The target is an acetyltransferase from Actinomycetota.

Target sequence: MNFEMRPYKPEEFERACQVRGLETSEAQQRFKARFDSSGTWLDHYLHFALLRDGKLIGDIQLRHCDKTMPDGSGHIGLDIAEDERGKGAGTAALNLAWEWAVANSFHRLEGSTSEENVAMQKAFEKAGWEYEGRLKKLFMHDGVAEDYLSFAKTI

Starting minibinder: RVQEFRDALLAAADDLDAARAVFDDFADLVASGEIDQEKNRVDVKRLEFLYFAIVGGDDPEEALRRGR

Predicted structure:
Amino acid sequence: MNFEMRPYKPEEFERACQVRGLETSEAQQRFKARFDSSGTWLDHYLHFALLRDGKLIGDIQLRHCDKTMPDGSGHIGLDIAEDERGKGAGTAALNLAWEWAVANSFHRLEGSTSEENVAMQKAFEKAGWEYEGRLKKLFMHDGVAEDYLSFAKTI
Amino acid sequence: RVQEFRDALLAAADDLDAARAVFDDFADLVASGEIDQEKNRVDVKRLEFLYFAIVGGDDPEEALRRGR
Repeated sequence: MNFEMRPYKPEEFERACQVRGLETSEAQQRFKARFDSSGTWLDHYLHFALLRDGKLIGDIQLRHCDKTMPDGSGHIGLDIAEDERGKGAGTAALNLAWEWAVANSFHRLEGSTSEENVAMQKAFEKAGWEYEGRLKKLFMHDGVAEDYLSFAKTI
Repeated sequence: RVQEFRDALLAAADDLDAARAVFDDFADLVASGEIDQEKNRVDVKRLEFLYFAIVGGDDPEEALRRGR
């Protein structure tokens, strides 16, 4: 399997919306500006397409604010198409994002996932990210507040 | 105080320039130390995730409830 991270192409908008789970016209219109700016920073946000053997399967998001984060530090978000989960795409996305980060003068990336998301925790570990702490009751899932586990990779 | 920024971001969810302005005001308070990032770590993280959900095109209330 060959994974690639690159800016979106214009013809990929409908598929990108599917990957992100954006089903309403309103949600898609909110996303359009970010889709069009893929590969460049806009409003503290940068994102890329994730491909497997040329197929668009995911969305990789990078975020940075120089007032709330140290210089050279960023935060990652991932969306993987439902039928592509559990097949190594998360680990591949983390590796590709880290390669990009090092090439772009970052020395640290952070990410977090629910304590119940064992697959993503394993993806962080397989990609060489270190556990750094617990964010208690960060978000609700089905009426239950869940702790999130924070991971980071550094040079 | 972080709650006021959360409400303001939700109100600005369909206007990215307004949302950025609210977030930048929040970020200024963090940088000045008026909002202590270590003492308010969870609330600061929630606000950051809400902002990034808005600028990424997600439903802000759904993202705040579920995270990314």

All structures and effects on binding described here were computed, not measured.

## Candidate 1: D24H

D24H, in the binder's second helix, scored below the starting design. Aspartate had hydrogen-bonded to target His44, whereas histidine only rested against it, and binder Phe23 lost its own His44 contact. A looser hold on that residue probably explained the loss.

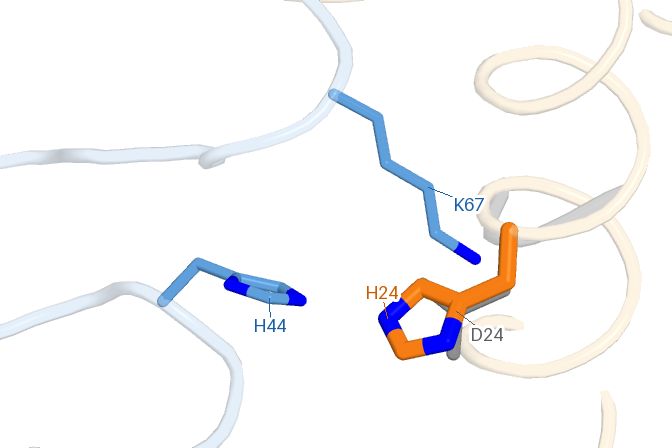
D24H near target His44 and Lys67, with the old side chain gray, the new one orange and target residues blue. Dashes in these pictures mark polar contacts in a single prediction; the description keeps to bonds found in a majority of the models.

## Candidate 2: A27S/F52W

A27S/F52W left predicted binding about unchanged, and the starting design remained the incumbent. Serine kept alanine's contact with target Lys67. In helix 3, tryptophan retained target Arg63 and Met69 and also reached Cys65 and His75. Binder Phe23 and Asp24 lost target His44, however, possibly offsetting the wider coverage.

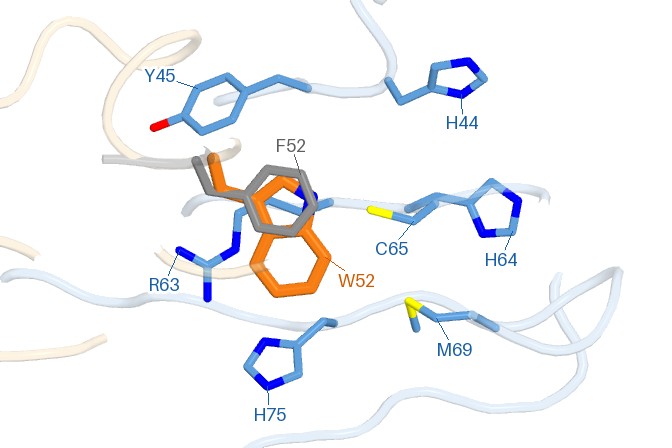
F52W among target Arg63, Cys65, Met69 and His75.

## Candidate 3: F52D

F52D brought a predicted loss. The phenyl ring had lain against target Arg63 and Met69, while aspartate touched Tyr45 instead. A new salt bridge from binder Glu48 to target Arg63 did not compensate, suggesting that this site needed a large nonpolar face.

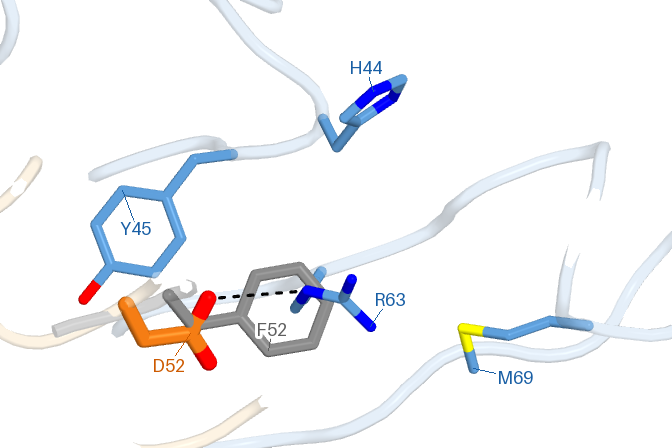
F52D with target Tyr45, Arg63 and Met69.

## Candidate 4: R1M/G67Q

With R1M/G67Q the modelled interface improved, and this candidate became the incumbent. Neither residue at position 1 made steady target contact. In helix 4, glycine had only grazed target Phe139 and Tyr148, but glutamine settled against Phe139. That added contact was the likelier cause, although neither mutation was tested alone.

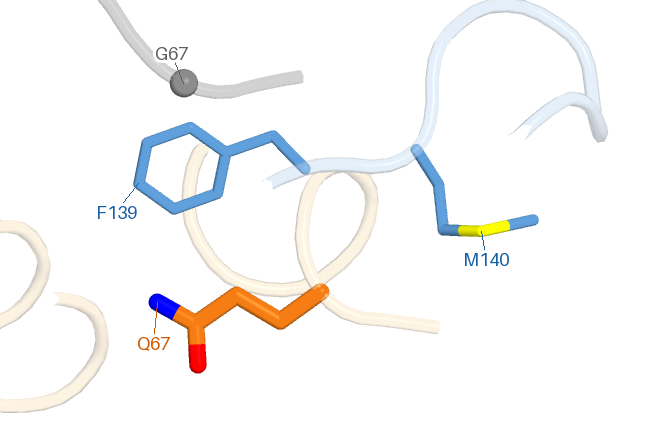
G67Q near target Phe139 and Met140, with the old binder laid onto the new pose.

## Candidate 5: Q37L/R46T

Q37L/R46T reduced predicted binding. Leucine in the loop could not replace glutamine's hydrogen bond to the backbone of target Thr68. In helix 3, threonine touched target Phe139 but gave up arginine's bonds to the backbone of Lys137 and Leu138. Losing either polar anchor could have been responsible.

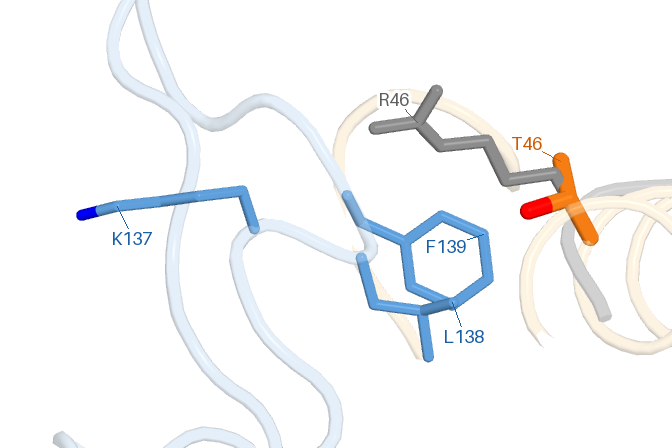
R46T beside target Lys137, Leu138 and Phe139.

## Candidate 6: A27L

A27L scored below the incumbent. Leucine met target Lys67 from helix 2, as alanine had, but binder Phe52 traded target Met69 for Cys65 and binder Val55 lost target Asp43. The extra bulk seemed to disturb the seating of the neighbouring helix.

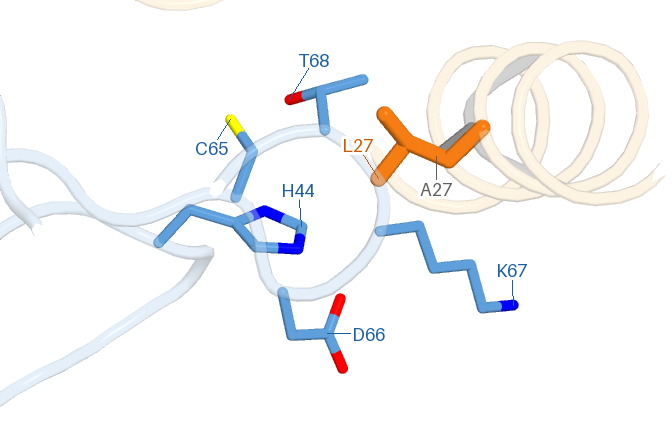
A27L near target Cys65, Lys67 and Thr68.

## Candidate 7: A27Y/V42T

A large predicted loss followed A27Y/V42T. Tyrosine lay against target Thr68 rather than Lys67, and binder Phe23 and Asp24 lost target His44. In helix 3, threonine made firmer contact with target Leu138 than valine had. Crowding at position 27 would fit the A27L result, though V42T may have contributed.

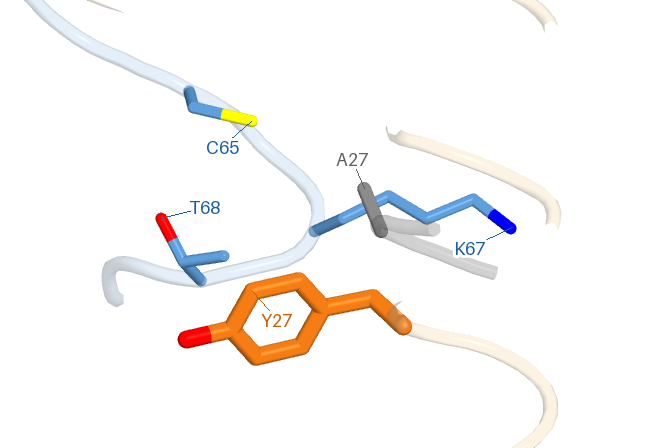
A27Y with target Cys65, Lys67 and Thr68.

## Candidate 8: R41Y/E48T

The modelled interface deteriorated with R41Y/E48T, both in helix 3. Tyrosine abandoned arginine's contact with target Leu135 and only brushed Glu110. Threonine preserved glutamate's hydrogen bond to target Thr68 and added contact with Met69. However, the binder shifted and lost hydrogen bonds to target His44 and Lys137, which may have outweighed that addition.

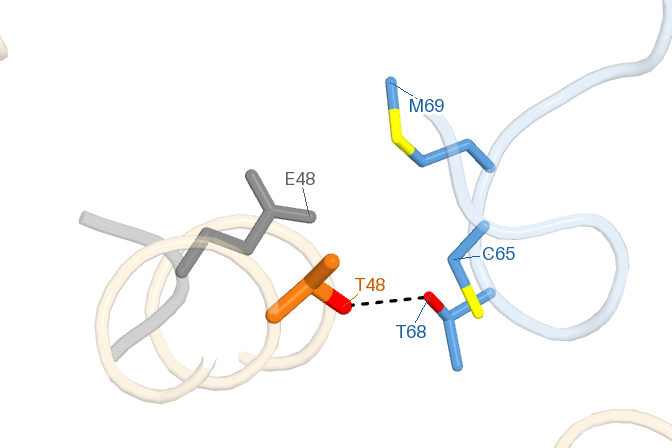
E48T beside target Cys65, Thr68 and Met69.

## Candidate 9: G57E

G57E, in the loop after helix 3, sharply reduced predicted binding. Glycine had skimmed target Arg20, Arg30 and nearby residues. Glutamate gained a backbone hydrogen bond to target Arg30, but binder Tyr51 and Val55 both lost target Asp43. The turn may have depended on glycine's small size or backbone freedom.

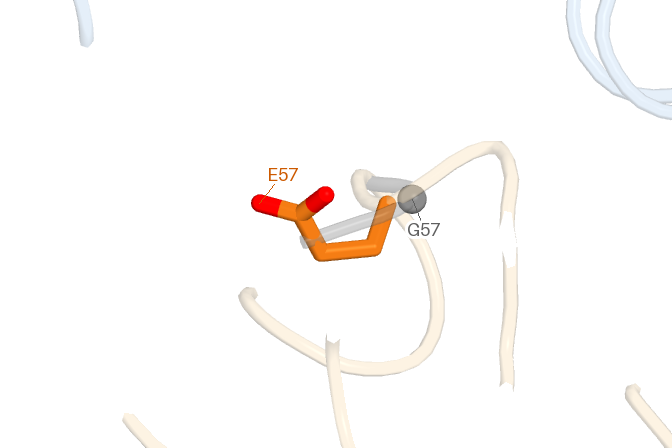
G57E, with the old binder laid onto the new pose and no target residue near enough to draw.

## Candidate 10: R46P/G56P

R46P/G56P produced a predicted loss. Pro46 touched target Leu138 and Phe139 without arginine's hydrogen bonds to the target backbone. Pro56 leaned on target Arg20 and Tyr45 but lost glycine's backbone bond to that arginine. Proline lacks an amide hydrogen, so either mutation may also have strained helix 3.

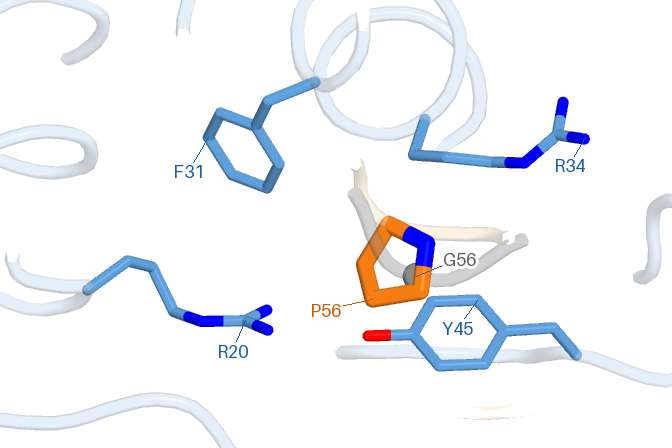
G56P among target Arg20, Phe31, Arg34 and Tyr45.

## Candidate 11: Q37L/F49Y

Q37L/F49Y scored about level with the incumbent and was not kept. In helix 3, tyrosine retained phenylalanine's contact with target Phe139, reached Leu138 and hydrogen-bonded to His75 and Ser112. Leucine again forfeited the bond to target Thr68. The effects may have cancelled, or both may have been small.

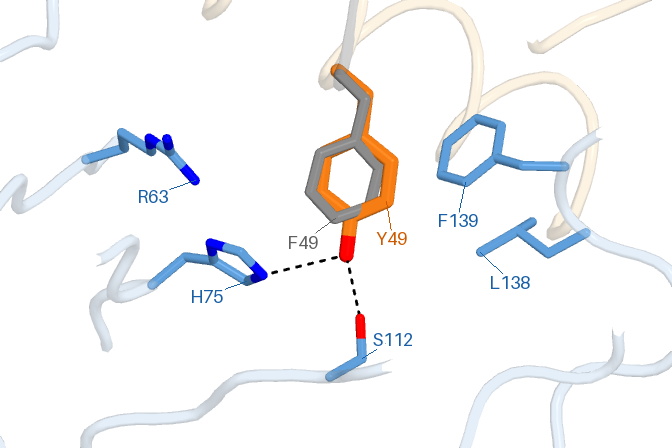
F49Y with target His75, Ser112, Leu138 and Phe139.

## Candidate 12: E48Y

E48Y gave a predicted gain and was carried forward. Tyrosine hydrogen-bonded to target Thr68, as glutamate had, and also nestled against it. Binder Lys45 lost its salt bridge to target Glu110 but gained Leu138, while binder Phe52 gained target His44. Adding a ring while preserving the polar link was the probable advantage.

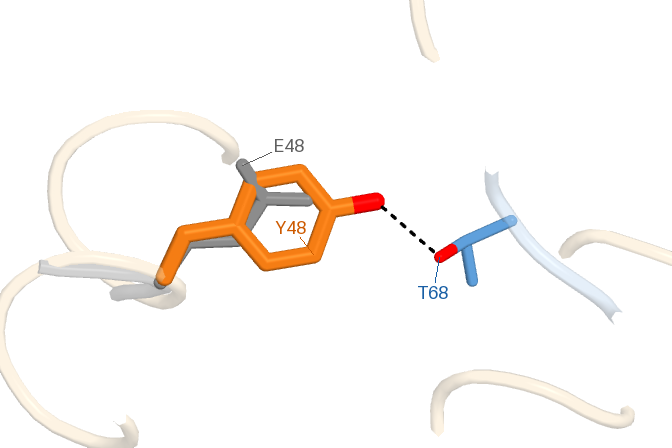
E48Y beside target Thr68.

## Candidate 13: R20I/F23I

R20I/F23I, both in helix 2, scored far below the new incumbent. Ile20 still touched target Asp43 but could not form arginine's salt bridge. Phe23 had covered target His44 and Cys65, whereas isoleucine scarcely reached Cys65. The missing ring was a plausible cause, as was placing two beta-branched residues in a helix, but the effects were not separated.

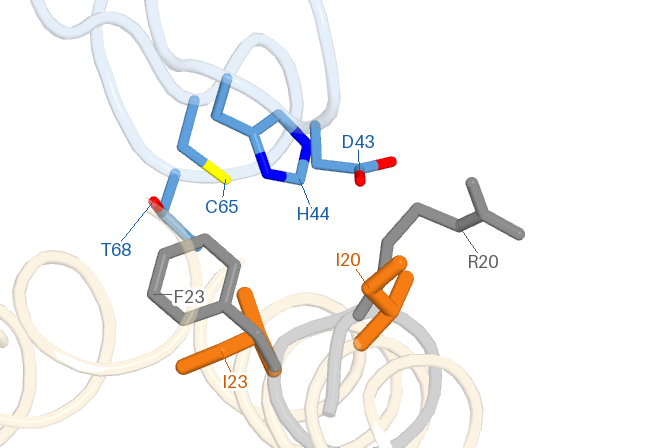
R20I/F23I near target Asp43, His44 and Cys65.

## Candidate 14: R46L/R65N

Predicted binding was reduced by R46L/R65N. Leucine exchanged arginine's hydrogen bonds to the target backbone for nonpolar contact with target Leu138 and Phe139, much as proline had. In helix 4, Arg65 had only grazed target Met140. Asparagine gained a backbone bond to target His141, but binder Arg66 lost its bond to Met140. The pattern again pointed to position 46, without isolating it.

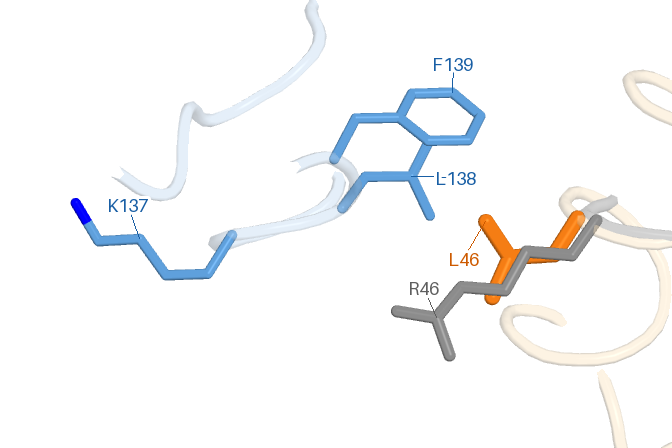
R46L with target Lys137, Leu138 and Phe139.

## Candidate 15: R20Q/A27S

The modelled interface deteriorated markedly with R20Q/A27S. Glutamine replaced the salt bridge to target Asp43 with a hydrogen bond, and serine stayed against target Lys67. Binder Tyr51 lost target Asp43 and His44, and binder Gln37 lost its bond to target Thr68. Because A27S had been tolerated alongside F52W, R20Q was the stronger suspect.

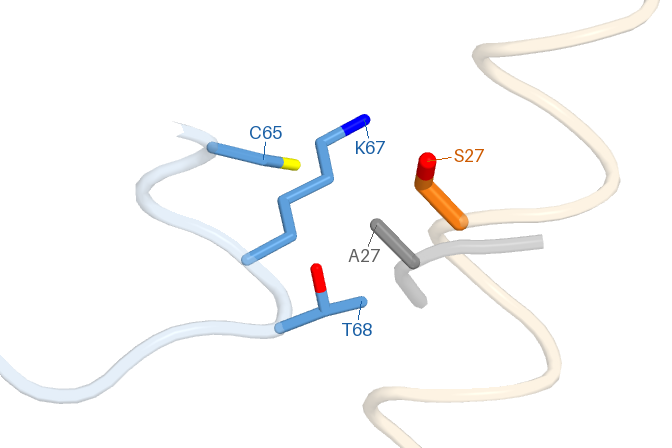
A27S near target Cys65, Lys67 and Thr68.

## Candidate 16: R20Y/F49D

R20Y/F49D improved predicted binding and displaced the incumbent. Tyrosine gave up the salt bridge but lay across both target Asp43 and His44, while aspartate kept phenylalanine's contact with target Phe139. Salt bridges formed from binder Asp24 to target Lys67 and from binder Lys45 to target Glu110. A positive charge at position 20 was therefore dispensable in this combination. The ring may have supplied coverage that isoleucine and glutamine lacked, but neither mutation could be credited alone.

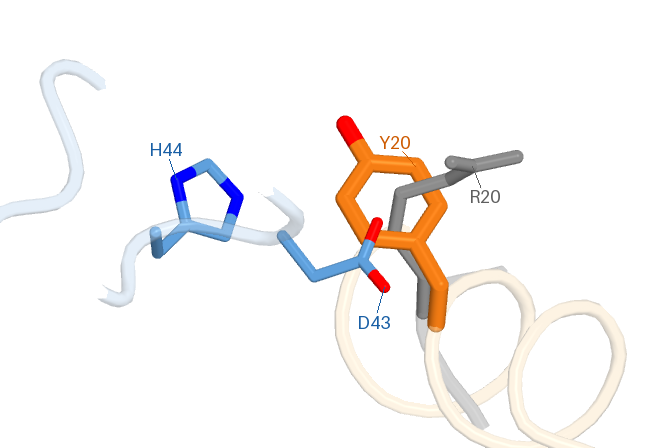
R20Y beside target Asp43 and His44.

## What the predictions favored

The best design overall was candidate 16, which carried R1M/R20Y/E48Y/F49D/G67Q. It scored far above the starting design, and its interface was predicted with confidence.

Final sequence: MVQEFRDALLAAADDLDAAYAVFDDFADLVASGEIDQEKNRVDVKRLYDLYFAIVGGDDPEEALRRQR

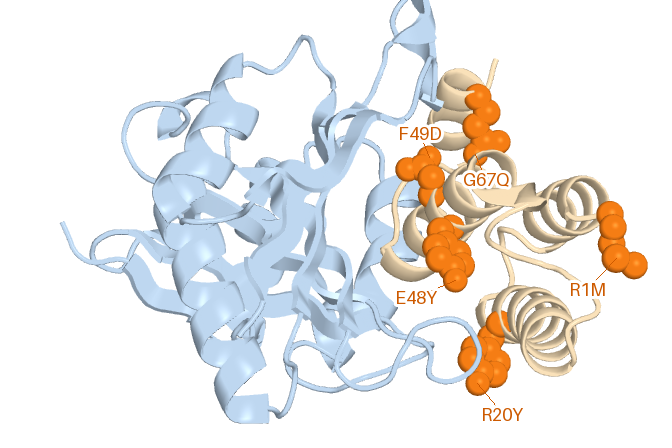
The final complex, with the target pale blue, the binder pale orange and side chains that differ from the start as orange spheres.

On helix 2, the predictions favored aromatic residues at positions 20 and 23, covering target Asp43, His44 and Cys65. The best design kept position 27 small, flanked by Asp24 and Asp28, which paired with target Lys67.

On helix 3, the clearest gain was tyrosine at 48, combining a hydrogen bond to target Thr68 with nonpolar contact. Position 52 appeared to need an aromatic ring against target Arg63, and position 46 a long hydrogen-bond donor such as arginine for the backbone of target Lys137 and Leu138. Position 49 seemed more permissive, accepting tyrosine or aspartate in paired mutations. Beyond that helix, the predictions favored glycine at 57 and probably glutamine at 67, against target Phe139.

They argued against histidine at 24, bulk at 27, aspartate at 52 and glutamate at 57. On weaker evidence from paired mutations, they also discouraged prolines in helix 3 and trading the hydrogen bonds at position 46 for packing alone.